# Minibinder design against a Ferrimicrobium Fic family protein

The target was a Fic family protein from Ferrimicrobium.

Target sequence: MIRPSLALIVIINTSVRDPDEFFDDEDDLDRVERVLQASENISDPILLAGLLMSRLARSQAFTEGNKRTALAVAHFVLQANGYDPEIYIPPDDTRISDYLLLAARGDNVEQEIIGVMASNAGALRAGQETSIPRSKRDFGFGSVT

Starting binder sequence: MDELEAFIEFLFKRFPESLSSDDREEFKELYKKLSVDEFAEILIKKAKEGKGDPRKLLEALKEYVEKNE

Predicted complex (target, then binder):
């Protein structure tokens, strides 16, 4: 499985900042390293993407772009490991942006983020099977047998 | 596919109008001449001068390699 290094996360952060977001203050890269160490045992790219998204945003390691970096790192993990990021993290899914805001405020929302990602993938993978309305949660719309 | 190759593919998907297929191959060849740490140092310095535009990053890497040959 392909994992982001500290250096790659820093590069991603620089790519998501606007030019006026570079200040003299230093980023706290030890926080990024600790997030990476805590995730070393994750072998599922979907779980890793959601965990890194929550923990990087929560770390406040960068002076700017913590939420944008967390999202972009999650996209990188998914794409690098053969997954389509727009399936798991659709650009229209406001729940992800809401959870990123909570993470940046210090809340632990990694399970919520992972749950949304898994739900999005389940809905799409059942696309051919939408003639039978089976999602992760059967909403029971008249099929009682 | 290693981390740096995966990152190049990620950049191409993120900035599809900024990079040609020839730029992609040139980017990959330049990565082979640099350590990950050297690559990160160059990009951080150049990003502070502007956005992390892949075209500008490619130009910075080419300049660095040429100056240190």
């Amino acid at each position: 499985m392909i994992r982001p290094s500290l250096a790659l996360i820093v590069i991603i952060n620089t790519s998501v900042r606007d030019p006026d977001e570079f200040f003299d203050d230093e980023d706290d890269l030890d926080r990024v390293e600790r997030v990476l160490q805590a995730s070393e045992n994750i072998s599922d790219p979907i779980l890793l993407a959601g965990l890194l998204m929550s923990r990087l945003a929560r770390s406040q390691a960068f002076t700017e772009g913590n939420k944008r970096t967390a999202l972009a790192v999650a996209h990188f993990v998914l794409q690098a490991n053969g997954y389509d990021p727009e399936i798991y993290i659709p650009p229209d899914d406001t729940r992800i942006s809401d959870y990123l805001l909570l993470a940046a405020r210090g809340d632990n929302v990694e399970q919520e983020i992972i749950g949304v990602m898994a739900s999005n993938a389940g809905a799409l993978r059942a696309g051919q099977e939408t003639s039978i309305p089976r999602s992760k949660r059967d909403f029971g719309f008249g099929s009682v047998t | 596919m290693d981390e740096l190759e995966a990152f190049i593919e990620f950049l191409f998907k993120r900035f599809p109008e900024s990079l040609s297929s020839d730029d992609r191959e040139e980017f990959k060849e330049l990565y082979k001449k640099l350590s990950v740490d050297e690559f990160a140092e160059i990009l951080i310095k150049k990003a502070k001068e502007g956005k992390g535009d892949p075209r500008k990053l490619l130009e910075a890497l080419k300049e660095y390699v040429e100056k240190n040959e």

All structures and binding effects described here were computed from modelled interfaces, and none was measured.

## Helix 1 and the target surface around A72 and F76

Once D2T and R14W were made, the binder was predicted to grip the target about as tightly as the starting design, which remained the current lead. In helix 1, R14 had only grazed target V16 and A72, whereas tryptophan lay against both and also against L71 and H75. Loop position 2 brushed target I2 with either side chain. The added aromatic contact brought no net gain in this pairing.

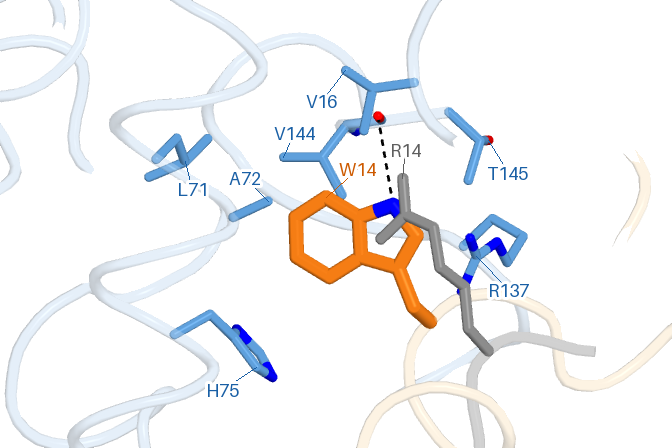
R14W near target V16, L71, A72 and H75, with the old side chain gray, the new one orange and target residues blue. These views use one predicted model apiece and draw its polar contacts as dashes; the text follows the consensus of the predictions, so the two can differ.

In the variant carrying A6M and F10H, predicted recognition of the target was poorer than in the current lead. No reliable bound arrangement emerged. Binder A6 had nestled against target I2, F76 and A80, and F10 against A72, H75, F76 and Q79. Methionine may have crowded the first site, or the more polar histidine may have suited the second poorly.

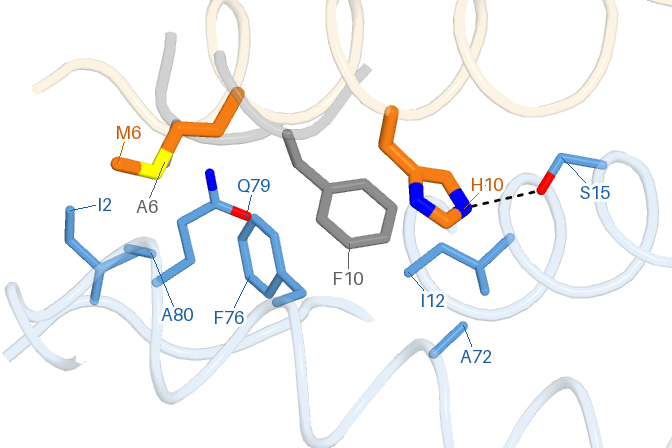
A6M and F10H with target I2, A72, F76, Q79 and A80.

The predicted effect of R14W, S18E and A40F on binding was an improvement, and this design became the current lead. W14 again met target L71, A72 and H75, while loop position 18 had no lasting contact before or after. In helix 3, A40 had reached only target A7, but phenylalanine also covered L8 and I11, and binder I44 gained contact with I11. Since R14W had brought no gain alongside D2T, burial of this nonpolar patch by F40 was a plausible, though unisolated, explanation.

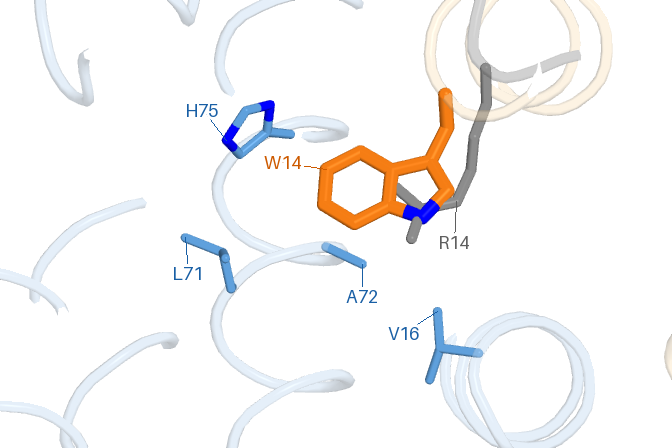
R14W with target V16, L71, A72 and H75.

With A6M and E9R, the modelled binder held the target far less firmly and could not be placed with confidence. E9 had formed a backbone-mediated hydrogen bond with target Q79, and arginine reversed the charge there. The recurrence of A6M suggested limited room beside target F76, although E9R could also have contributed.

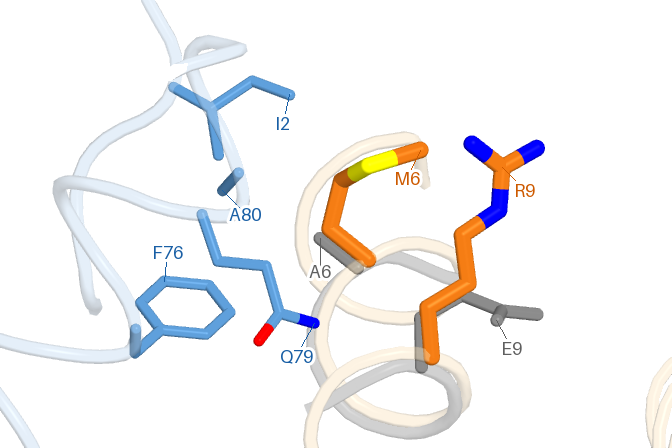
A6M and E9R with target I2, F76, Q79 and A80.

## Helices 1 and 3 opposite target I11 and F76

M1Y, L43F and G52E together weakened predicted binding. Tyrosine gave up the contact of M1 with target I2, and glutamate lost the light touch of loop residue G52 on target T14, S15 and F22. Position 43 in helix 3 stayed against target I11. Elsewhere, binder K48 gained target F22, but F10 lost target I12 and I44 lost target A7. The larger side chains may have shifted the binder's seating.

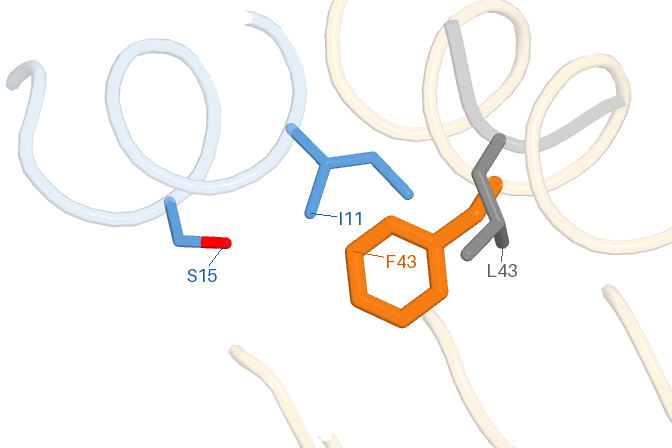
L43F with target I11 and S15.

For F7L with I44Y, predicted binding improved, and the design became the current lead. In helix 1, leucine kept the contacts of F7 with target L8 and I11 but not I12. In helix 3, tyrosine rested on target V10, where isoleucine had met A7 and I11. A salt bridge between binder K13 and target D84 also disappeared. These losses left the gain unexplained, although a smaller residue at 7 and a larger one at 44 may have fitted the target helix better.

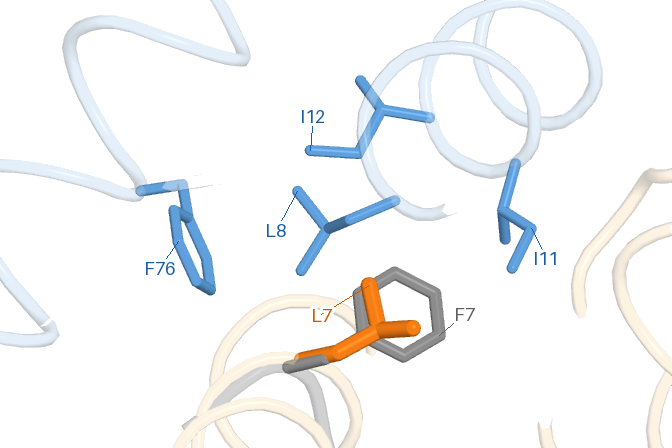
F7L with target L8, I11, I12 and F76.

Once A6R and L43M were introduced, the binder was expected to grip far more loosely than the current lead, and its position became uncertain. Binder A6 had adjoined target I2 and F76, and L43 had adjoined target I11. Methionine preserved nonpolar character, so the long, charged arginine in a hydrophobic site was the likelier cause.

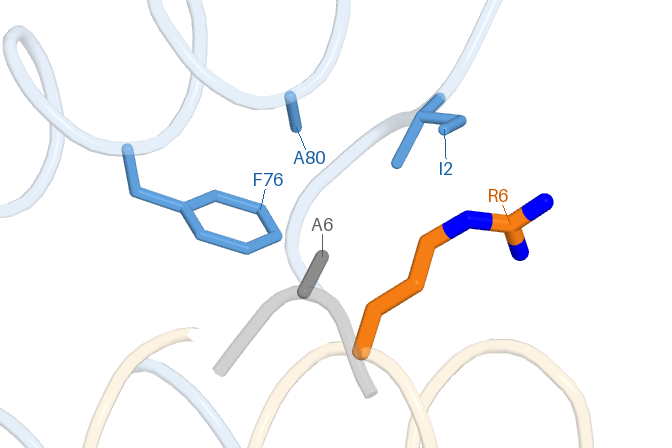
A6R with target I2, F76 and A80.

In the A6F and F10T variant, computed recognition was far poorer than in the current lead, again without a dependable bound structure. Threonine removed the ring that had spanned target I12, A72, H75 and F76, while phenylalanine added bulk beside target I2 and F76. Methionine, arginine and phenylalanine at position 6 had all accompanied losses, which pointed to a size limit, although none was tested alone.

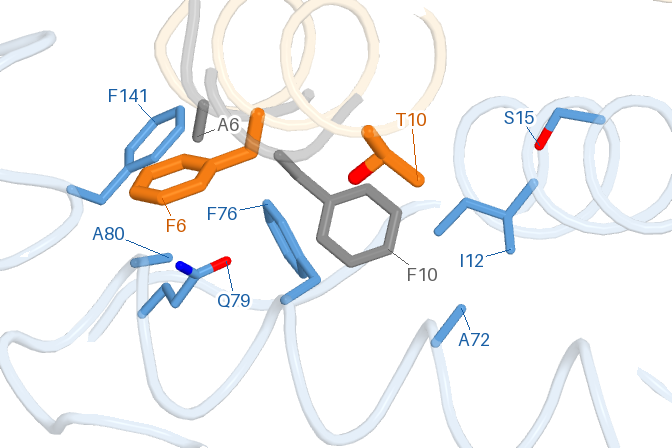
A6F and F10T with target I12, A72, F76, Q79 and A80.

## The end of helix 1 and the surface around target S15

The computed effect of K13Y and D53K on binding was an improvement, making this design the current lead. In helix 1, K13 had leaned on target Q79 alone, whereas the broad tyrosine ring also reached H75 and P85. Loop residue D53 had made no steady contact, but lysine hydrogen-bonded to the backbone of target S15 and R17. Unlike aspartate, lysine can donate hydrogen bonds to backbone carbonyls, so either substitution could have helped.

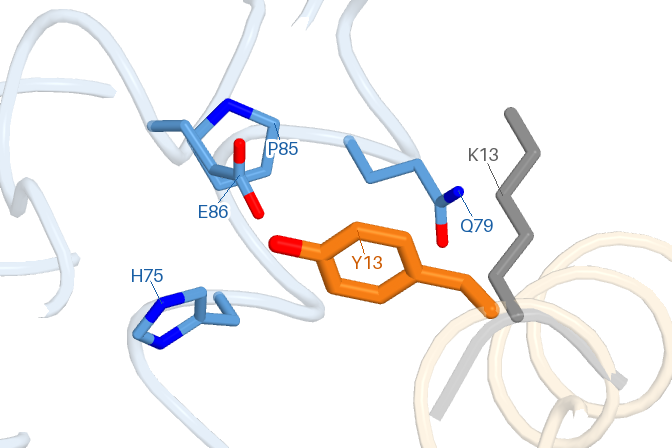
K13Y with target H75, Q79, P85 and E86.

With Y13M and F15Q, the binder was predicted to hold the target far less firmly. Methionine retained target Q79 but lost H75 and P85. In the adjoining loop, glutamine exchanged the packing of F15 against target S15 and V16 for a hydrogen bond to the S15 backbone. Binder E3 and A6 also lost packing against target S5 and I2, respectively, and G52 lost its backbone hydrogen bond to target S15. The new polar bond apparently could not compensate for the removal of both rings.

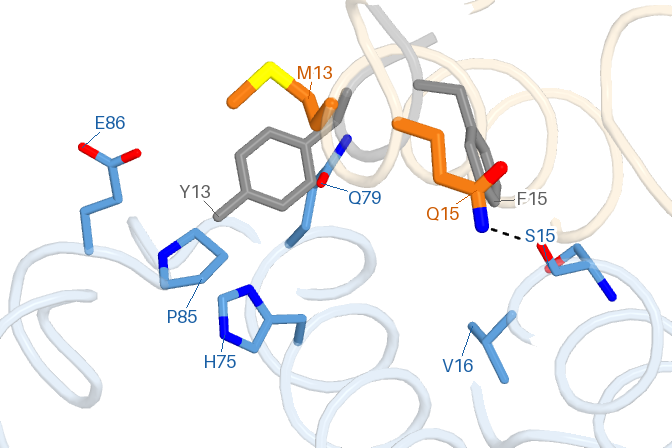
Y13M and F15Q with target S15, V16, H75, Q79 and P85.

W14F, E41A and E49Q weakened binding in the model. Phenylalanine kept target A72 and H75 but fell short of L71, which tryptophan had reached. Positions 41 and 49 in helix 3 had no persistent target contact in either form. The smaller ring offered the most direct explanation, although the removal of two negative charges may also have mattered.

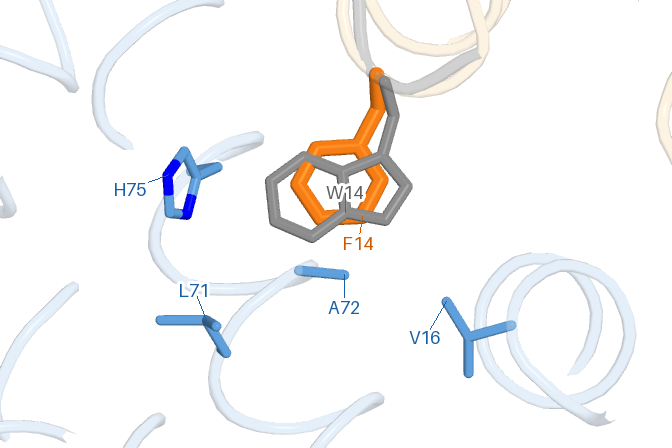
W14F with target V16, L71, A72 and H75.

For L43K with Y44H, predicted binding deteriorated sharply. Lysine still lay against target I11 and added a hydrogen bond to S15, but histidine only skimmed target V10 and T14, where tyrosine had covered A7 and V10. Binder W14 gained target V16, while E3 lost packing against target S5. Placing a charge beside I11 and thinning the cover over V10 probably cost more than the hydrogen bond returned.

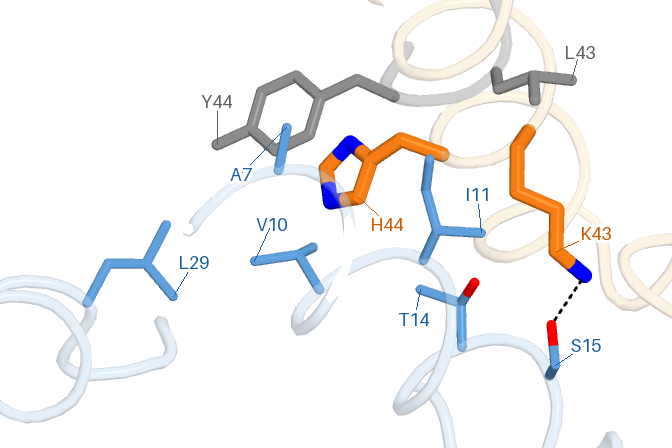
L43K and Y44H with target A7, V10, I11, T14 and S15.

## The rim of the interface and the aromatic contact at position 10

Once D2T and K48R were made, the binder was predicted to grip far more tightly, and this design became the current lead. Position 2 still only brushed target I2. In helix 3, arginine kept the faint contacts of K48 with target V10 and L29 and also approached D27. Attraction to that aspartate was conceivable, but no salt bridge was modelled, and such light contacts did not account for so large a gain. D2T had earlier brought no benefit with R14W, which hinted at K48R without isolating it.

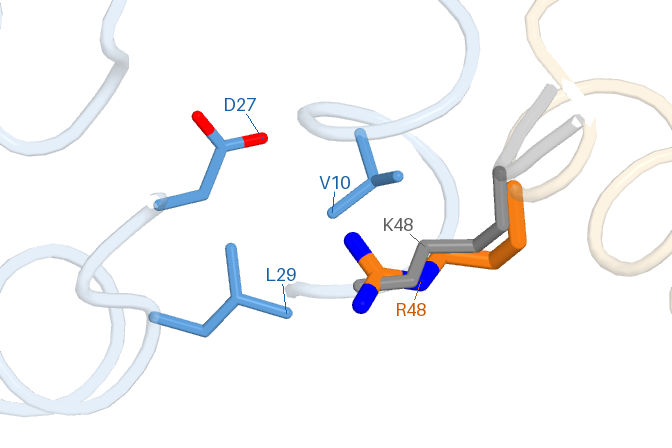
K48R with target V10, D27 and L29.

In the F10W and E49D variant, modelled recognition was poorer than in the current lead. Tryptophan retained target I12, A72 and F76 and hydrogen-bonded to the A72 backbone, but lost H75. Position 49 remained without steady contact, while binder W14 and R48 settled against target V16 and V10, respectively. Together with the histidine and threonine variants, this suggested that phenylalanine best matched the site in size and polarity.

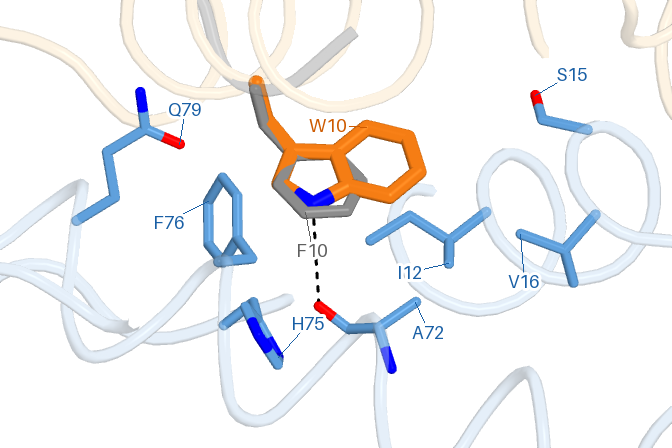
F10W with target I12, A72, H75 and F76.

## The loop after helix 3 and positions away from the target

The predicted effect of D37E, K51L and K67A on binding was a reduction. Loop position 51 barely reached target T14 as either lysine or leucine. Positions 37 in helix 3 and 67 in helix 4 made no sustained contact, so the contacts offered no explanation.

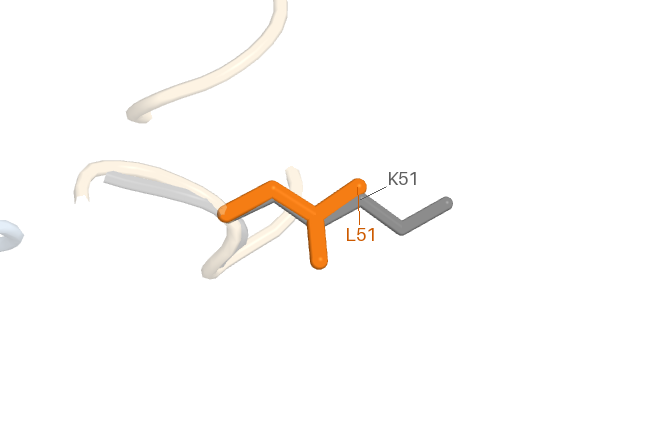
K51L, with no target residue close enough to be drawn.

With E29R and K51L, the binder was expected to hold the target far less firmly. Leucine lost even the slight contact with target T14, and the charge reversal at binder position 29, in helix 2, involved no steady target contact. Any effect was presumably indirect, through the binder's charge or conformation.

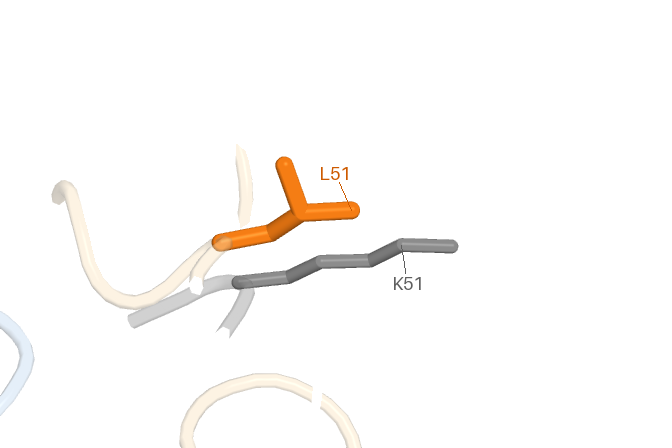
K51L, shown without target residues because none lay near enough.

D22E and K51L greatly weakened computed binding. The conservative change in helix 2 lay outside the interface, and leucine again lost touch with target T14. K51L had now accompanied losses with different partners, suggesting that this loop position preferred a polar, charged side chain, although the contacts did not show why.

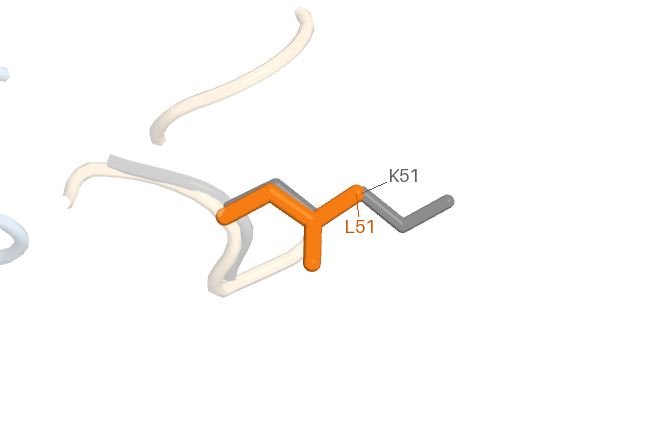
K51L, with no target residue within drawing range.

For E26Y with F27M, predicted binding deteriorated severely. Neither of these helix 2 positions engaged the target steadily before or after, so the contacts did not explain the loss. The substitutions may have disturbed the fold that supported the binding helices.

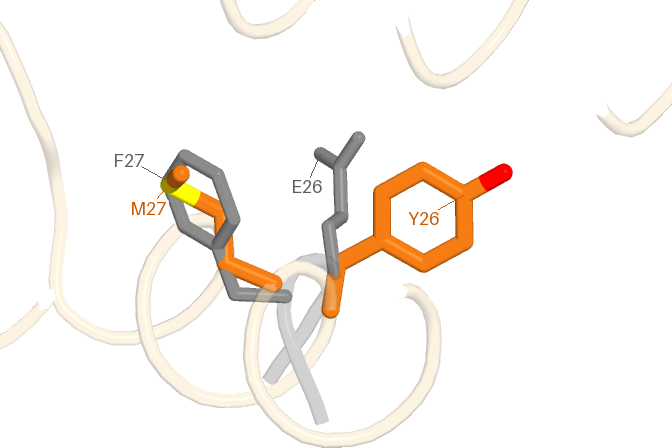
E26Y and F27M, with no target residue near enough to be shown.

## What the target favored

The best design overall was the lead established by D2T and K48R, which also carried F7L, K13Y, R14W, S18E, A40F, I44Y and D53K. Its interface was modelled with confidence, and its predicted binding was far better than that of the starting design.

Final binder sequence: MTELEALIEFLFYWFPEELSSDDREEFKELYKKLSVDEFFEILYKKAREGKGKPRKLLEALKEYVEKNE

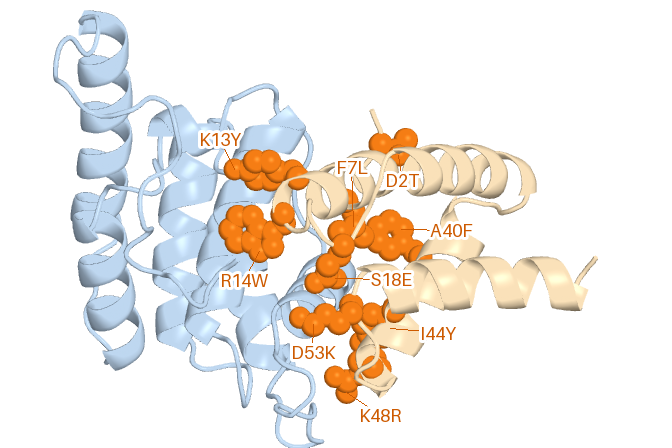
The final complex, with the target pale blue, the binder pale orange and side chains that differ from the start as orange spheres.

The predictions favored nonpolar coverage of two target surfaces, although the paired and triple substitutions left individual contributions uncertain. Around target A72, H75 and F76, they favored a small alanine at binder position 6, phenylalanine at 10, tyrosine at 13 reaching P85, and tryptophan at 14 reaching L71. Along target A7 to V16, they favored leucine at binder positions 7 and 43 and aromatic rings at 15, 40 and 44, with A47 close against target I11 and T14.

Polar contacts bordered these surfaces in the best model. Binder E3 hydrogen-bonded to target S5, the G52 backbone to S15, and K53 to the backbone of S15 and R17, while R48 lay near target D27. The predictions argued against bulk at binder position 6, replacement of F10, leucine at 51, and the exchange of hydrophobic packing for polar groups at 15, 43 or 44. They also cautioned against treating helix 2 as freely changeable merely because it lay away from the target.